User: The target is a ChrB N-terminal domain-containing protein from Gammaproteobacteria.

Target sequence: MKLWLALVIGLPTANATARMRAWRTLKASGAAVLRDGVYLLPHSQDCLETFQAVEHDILAINGTAYLLPVHDPDGERFAPLFDRREDYMQLHEDIERCLSQLTSQTAQASIKHARKLRKAMTSLNKIDFFPGEVRSQVSAKLSELEQSCASVMTH

Starting minibinder: MSIEDLTEEEREEFEENVDDMEDADDSELREKIRFIRRELREDPDDPFLKELLKRAKEIYRRQQQ

Computed backbone of the complex, before any changes:
């Protein structure tokens, strides 16, 4: 029986910067939103630390926060909420487009774009809690783009 | 009201959000703008939120060009 983490929060009306920080952290964590104020992550050490940090920030500004270990009601409802396949496929298409546009005359623009794509890949990997073959395929394609950019710059 | 009027804590959070927005795609940026607008409905005169919305709109307009 697989454990998950639920974070149930109520933000206070004061301290807009703390509210924005909590929202930004939760969005970056890859948490699924079950409903307003209820967030879900897999039960891993990194996810626990993330939710604990949000919990502490909210409590420090007199909000309410409960961090609860929970079970999936029928064992198969939560994992699909973290499926990143469509995100990886979009990134793959963007990488292919950048590759197709790479020439010695467009090299500087394509290199800047490739750096943005690497940053996007890194961010997506951080929230890909159940990685599969598509991640490896897109990672290889991004490496191909980066090698092509480096080759154009040296010649 | 200008970014110089923000507290040190507010400025730090402002800069983190600007960094995120500069790297965001269209749907992420629109979601952040919606969130800031929702927060402003509850606190319409908050200077941090007002400056952040102003900057978010500037970034959004630039990305549409």
């Amino acid at each position: 029986m697989k454990l998950w983490l639920a974070l149930v929060i109520g933000l206070p009306t004061a301290n807009a910067t703390a509210r924005m920080r909590a929202w930004r952290t939760l969005k970056a964590s890859g948490a699924a939103v079950l409903r307003d104020g209820v967030y879900l992550l897999p039960h891993s050490q990194d996810c626990l630390e993330t939710f604990q940090a949000v919990e502490h920030d909210i409590l420090a500004i007199n909000g309410t926060a409960y961090l609860l270990p929970v079970h999936d009601p029928d064992g198969e409802r939560f994992a699909p909420l973290f499926d990143r396949r469509e995100d990886y496929m979009q990134l793959h298409e963007d990488i292919e487009r950048c590759l197709s546009q790479l020439t010695s005359q467009t090299a500087q623009a394509s290199i800047k774009h490739a750096r943005k794509l690497r940053k996007a890949m890194t961010s997506l990997n951080k929230i890909d809690f159940f990685p599969g073959e598509v991640r490896s395929q897109v990672s290889a394609k991004l490496s191909e783009l980066e090698q092509s950019c480096a080759s154009v710059m040296t010649h | 009201m200008s970014i110089e009027d923000l507290t040190e804590e507010e400025r730090e959070e402002f800069e983190e959000n600007v960094d995120d927005m500069e790297d965001a795609d269209d749907s992420e940026l629109r979601e952040k703008i919606r969130f800031i607008r929702r927060e402003l409905r509850e606190d319409p005169d908050d200077p941090f939120l007002k400056e952040l919305l102003k900057r978010a709109k500037e970034i959004y307009r630039r990305q549409q060009q």

Advisor: None of these binders has been made or tested, so all structures and binding effects are predictions.

User: What does Asp20Glu do in the binder's first helix, where the aspartate grazes target Arg24?

Advisor: Predicted binding is unchanged, so the starting design remains the parent sequence. Glu20 packs against Arg24 and forms a salt bridge, without evident benefit.

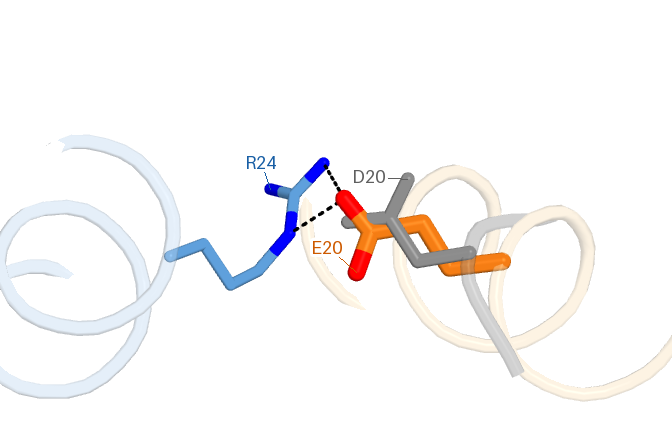
Asp20Glu beside target Arg24, with the old side chain gray, the new one orange and the target blue. Throughout, dashed lines are the polar contacts of just the one model drawn; a bond that most other predictions lack is treated as absent in the text.

User: What about Asp25Leu, at a loop position with no stable target contact?

Advisor: The modelled interaction gets stronger, and Leu25 joins the parent sequence. It rests against target Lys116, Leu117 and Ala120, probably adding a hydrophobic anchor. Binder Glu16 and Asp20 also gain salt bridges to target Arg24, while binder Glu9 loses its bridge to target Arg21.

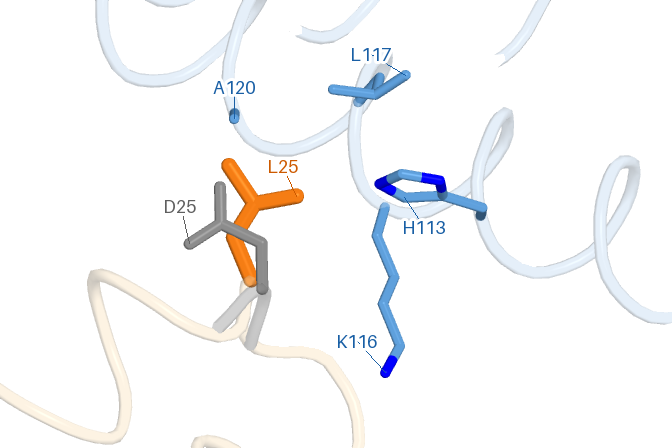
Asp25Leu with target His113, Lys116, Leu117 and Ala120, the old binder overlaid on the new pose.

User: Binder Phe35 contacts target Met20 and Trp23, and binder Phe48 contacts target Ala16, Thr17 and Met20. How does Phe35Ile with Phe48Arg fare?

Advisor: This variant underperforms badly in silico and is dropped. No reliable bound arrangement emerges. Removing both rings probably disrupts the hydrophobic center of the interface, though their effects cannot be separated.

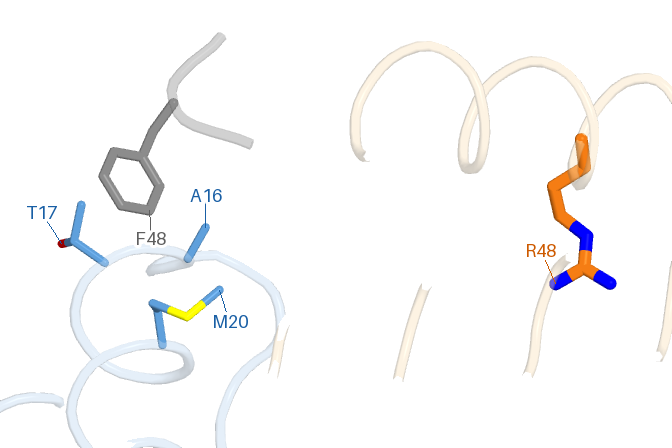
Phe48Arg overlaid on the earlier pose, with target Ala16, Thr17 and Met20.

User: And Glu10Leu with Glu16Arg? In helix 1, Glu10 touches target Thr17 and Glu16 pairs with target Arg24.

Advisor: Predicted binding is sharply reduced, so both glutamates stay. Leu10 still touches Thr17, but Arg16 puts a positive charge beside Arg24, and binder Ile36 and Phe48 lose some packing. Repulsion is a plausible cause, although neither substitution is isolated.

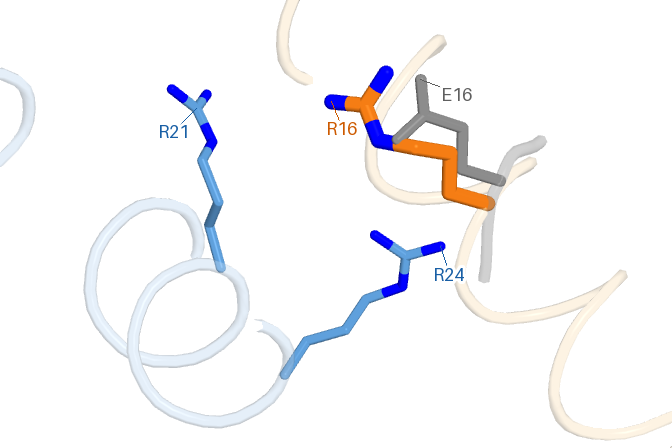
Glu16Arg with target Arg21 and Arg24.

User: What does Phe35Trp do to the helix 2 ring lying against target Met20 and Trp23?

Advisor: It performs about the same in silico and is not kept. Trp35 retains both contacts and reaches target Arg19, while binder Leu52 loses target Met20. A larger aromatic seems to fit without net gain.

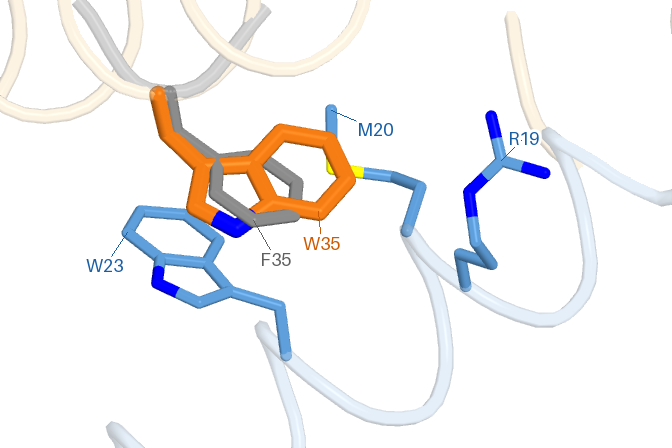
Phe35Trp with target Arg19, Met20 and Trp23.

User: What about Asp20Glu on the current parent sequence, where Asp20 forms a salt bridge with target Arg24?

Advisor: Here it is expected to help, and it is carried forward. Glu20 keeps the bridge and adds packing against Arg24, perhaps through its longer reach. The same contacts bring no gain without Leu25, so the background seems to matter in a way they do not explain.

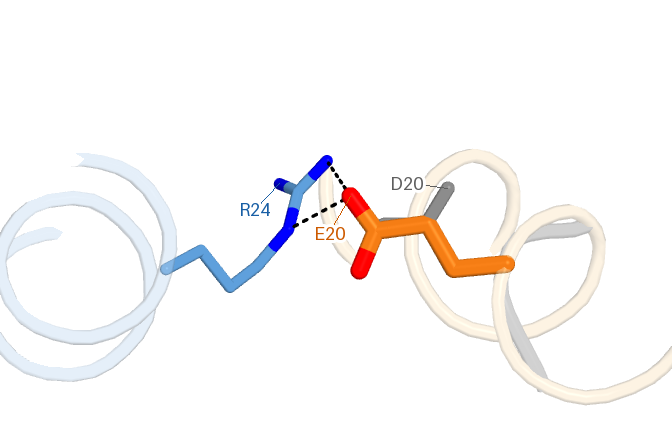
Asp20Glu with target Arg24.

User: Binder Lys32 touches target Trp23 near target Arg24, while binder loop residue Asp43 has no lasting contact. What happens with Lys32Arg and Asp43Asn?

Advisor: The pair is predicted to strengthen binding, and both enter the parent sequence. Arg32 keeps Trp23 and adds target Met20, though it remains near Arg24's like charge. Asn43 hydrogen-bonds to the backbone of target Thr13. Either new contact, or both, could be responsible.

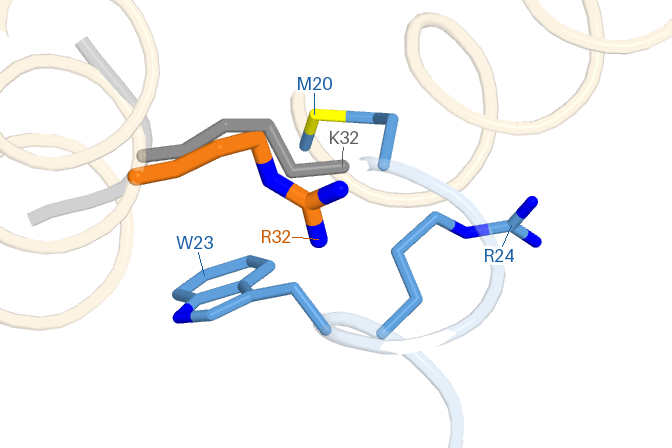
Lys32Arg with target Met20, Trp23 and Arg24.

User: And Ser27Thr, at a helix 2 site that does not engage the target?

Advisor: The modelled interaction holds steady, and Ser27 stays. Threonine finds no partner either, which likely explains the result.

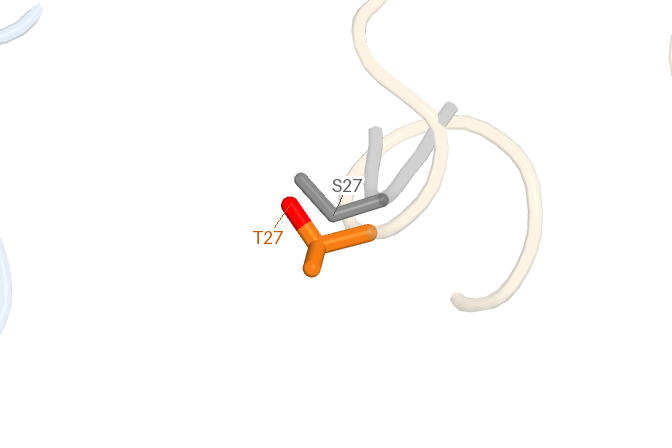
Ser27Thr, with no target residue close enough to draw.

User: Glu28 in helix 2 only brushes target Ala120. Does Glu28Gln matter?

Advisor: It is expected to make little difference and is left out. Glutamine's contact is equally faint, suggesting that this charge contributes little.

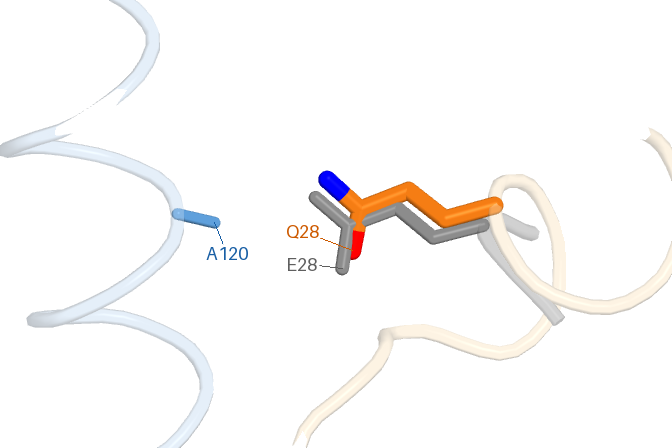
Glu28Gln with target Ala120.

User: Asp23 in helix 1 packs and forms a salt bridge with target Lys119. What about Asp23Thr?

Advisor: Predicted binding stays level, and Asp23 is retained. Thr23 keeps the packing and hydrogen-bonds to Lys119, which may offset the lost bridge.

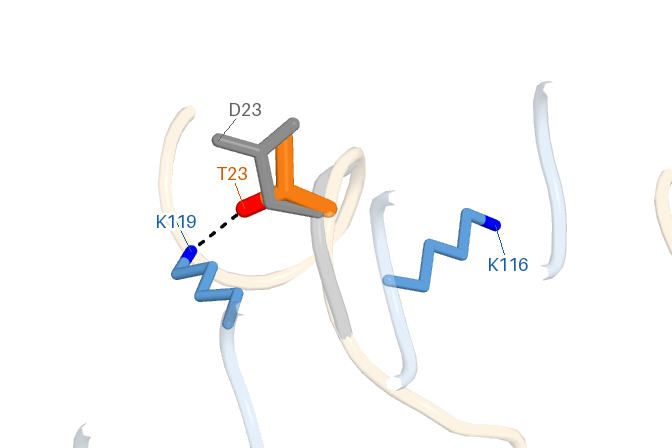
Asp23Thr with target Lys116 and Lys119.

User: How does Glu15Leu in helix 1 combine with Ser27Thr? Neither original residue consistently touches the target.

Advisor: The modelled interaction gets much weaker, and the variant is discarded. It has no dependable placement on the target. Ser27Thr alone is neutral, which points to Leu15 or the combination, but the contacts offer no explanation.

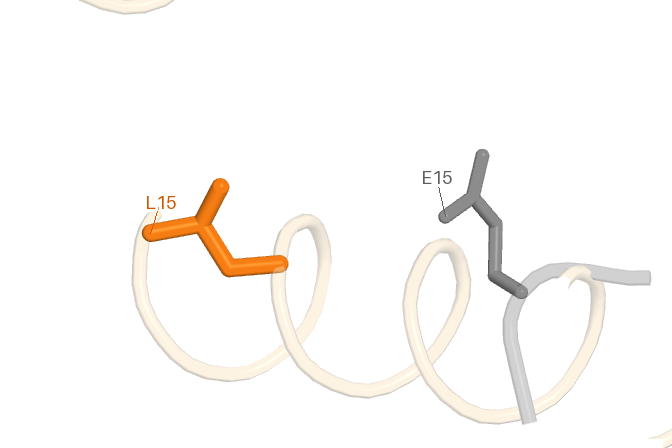
Glu15Leu overlaid on the earlier pose, with no target residue close enough to draw.

User: What about Glu28Gln with Glu51Leu? Glu28 skims target Ala120, and Glu51 in helix 3 has no regular partner.

Advisor: The variant matches the parent sequence in silico and is not adopted. Gln28 still skims Ala120 and Leu51 makes no stable contact, so both seem peripheral.

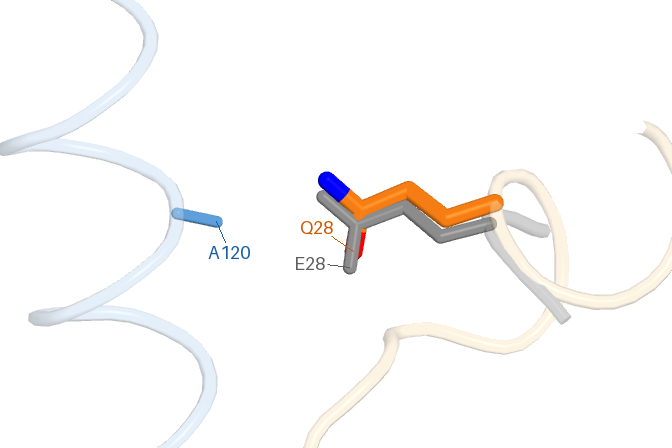
Glu28Gln beside target Ala120.

User: In helix 1, Glu9 lightly touches target Thr17, and Glu22 grazes target Lys116. What do Glu9Leu and Glu22Phe do?

Advisor: Together they are expected to hurt greatly, and neither is kept. The binder's position becomes uncertain. Such faint contacts do not explain this, though losing negative charge near a basic surface might contribute.

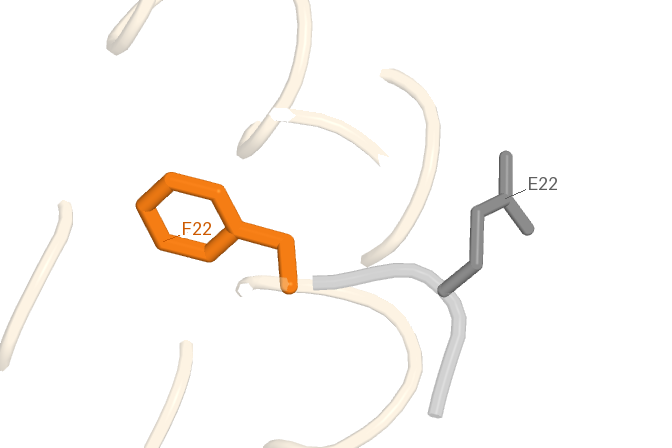
Glu22Phe overlaid on the earlier pose, with no target residue close enough to draw.

User: And Glu42Lys with Asp46Ser? Glu42 in helix 2 lacks a steady partner, while loop residue Asp46 brushes target Ala14 and Ala16.

Advisor: Predicted binding is essentially unchanged, and the parent sequence stands. Lys42 touches target Thr13 and forms a salt bridge with target Asp36, but also approaches the positive target Arg19, so the effects may cancel. Ser46 just grazes Ala16.

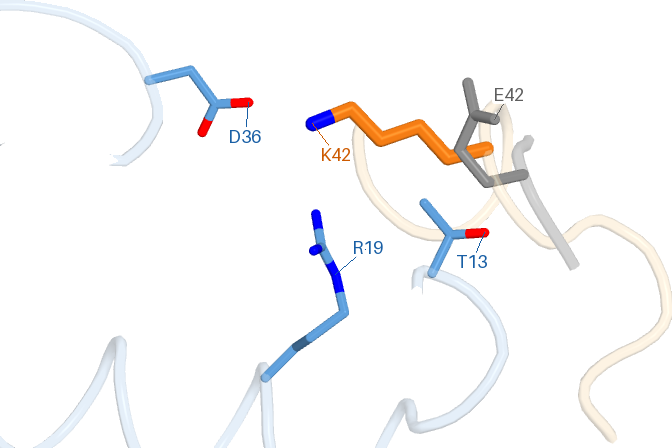
Glu42Lys with target Thr13, Arg19 and Asp36.

User: Phe48 in helix 3 covers target Ala16, Thr17 and Met20. How does Phe48Gln fare?

Advisor: It is predicted to weaken binding, so Phe48 stays. Gln48 hydrogen-bonds to Thr17 but loses the ring's packing, and binder Arg32 and Leu52 lose contact with Met20. A polar bond apparently cannot replace that hydrophobic cover.

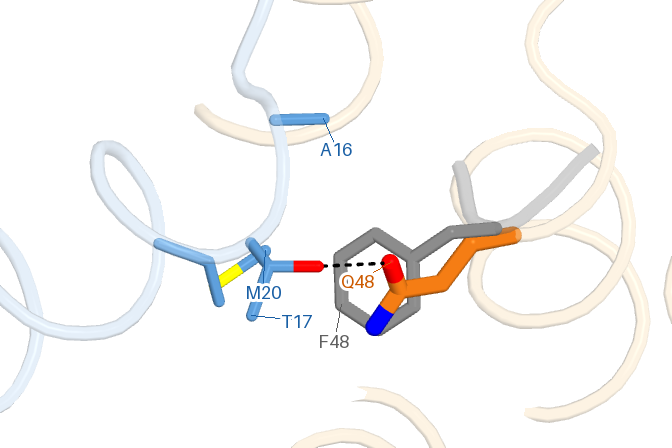
Phe48Gln with target Ala16, Thr17 and Met20.

User: What about Glu10Gln, where the glutamate lies against target Thr17?

Advisor: No real change in binding is predicted, and Glu10 remains. Glutamine makes the same contact, which apparently needs no charge.

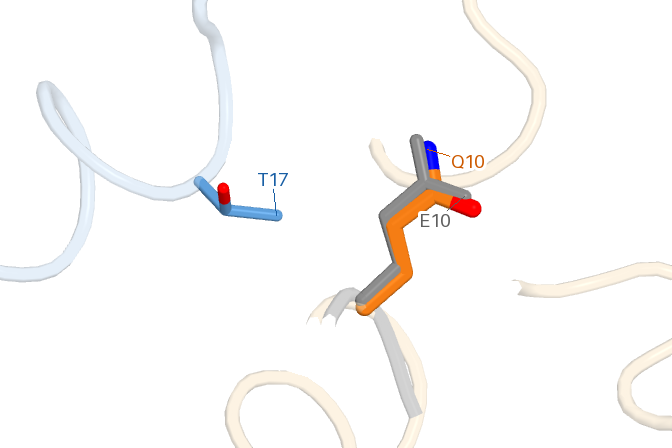
Glu10Gln with target Thr17.

User: Binder Leu25 sits on target Lys116, Leu117 and Ala120, and binder Glu31 packs and pairs with target Lys27. What follows from Leu25Ile with Glu31Met?

Advisor: The modelled interaction is about as strong, and neither is carried forward. Ile25 covers the same residues, while Met31 touches Lys27 without a salt bridge. The preserved packing may be enough.

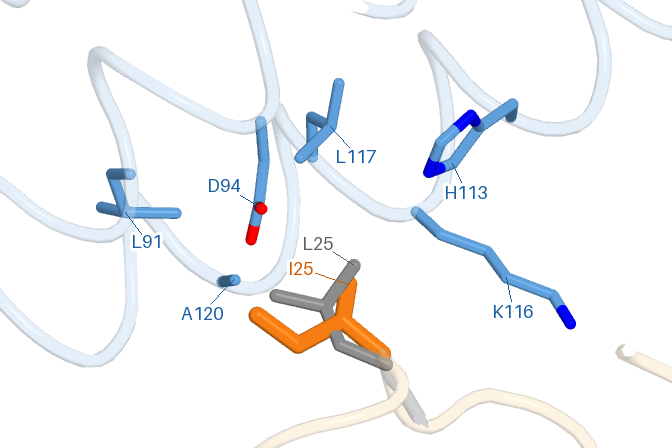
Leu25Ile with target Leu91, Asp94, His113, Lys116, Leu117 and Ala120.

User: And Leu29Ile, at a helix 2 position without a persistent target contact?

Advisor: It is neutral in silico, so Leu29 stays. Ile29 does not engage the target either. Binder Gln63 gains a hydrogen bond to target Lys116, seemingly of little value.

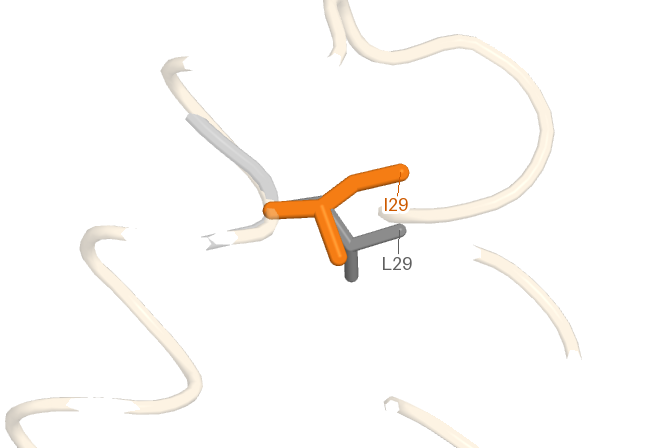
Leu29Ile, with no target residue close enough to draw.

User: Which design is best overall?

Advisor: The one carrying Asp20Glu, Asp25Leu, Lys32Arg and Asp43Asn, which far outperforms the starting design in silico and has a confidently predicted interface.

Its sequence: MSIEDLTEEEREEFEENVDEMEDALDSELRERIRFIRRELRENPDDPFLKELLKRAKEIYRRQQQ

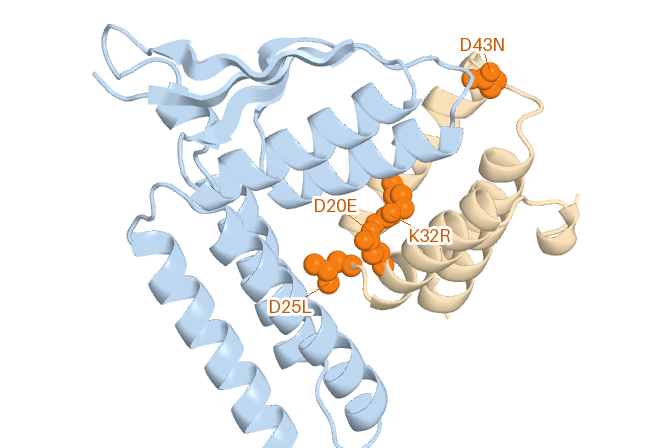
The whole final complex, with the target pale blue, the binder pale orange and side chains that differ from the start as orange spheres.

User: What does this target want from a binder?

Advisor: The predictions favor a hydrophobic center over target Ala16, Thr17, Met20 and Trp23, supplied by binder Phe35, Ile36, Phe48, Leu49 and Leu52. Position 35 accepts phenylalanine or tryptophan, and 48 prefers phenylalanine to glutamine. An aliphatic side chain at 25 adds a second anchor on target Lys116, Leu117 and Ala120.

Around these, they favor acidic residues facing the target's basic ones: binder Glu13, Glu16 and Glu20 toward target Arg21 and Arg24, and binder Glu39 toward target Arg19. The salt bridges from binder positions 23 and 31 appear replaceable when packing remains. Binder Arg32 and Asn43 are favored as a pair.

The predictions argue against stripping aromatics from the center, and probably against a positive charge at binder position 16. They also suggest caution in making helix 1 glutamates hydrophobic: every variant that does so has greatly reduced predicted binding, although each carries two substitutions.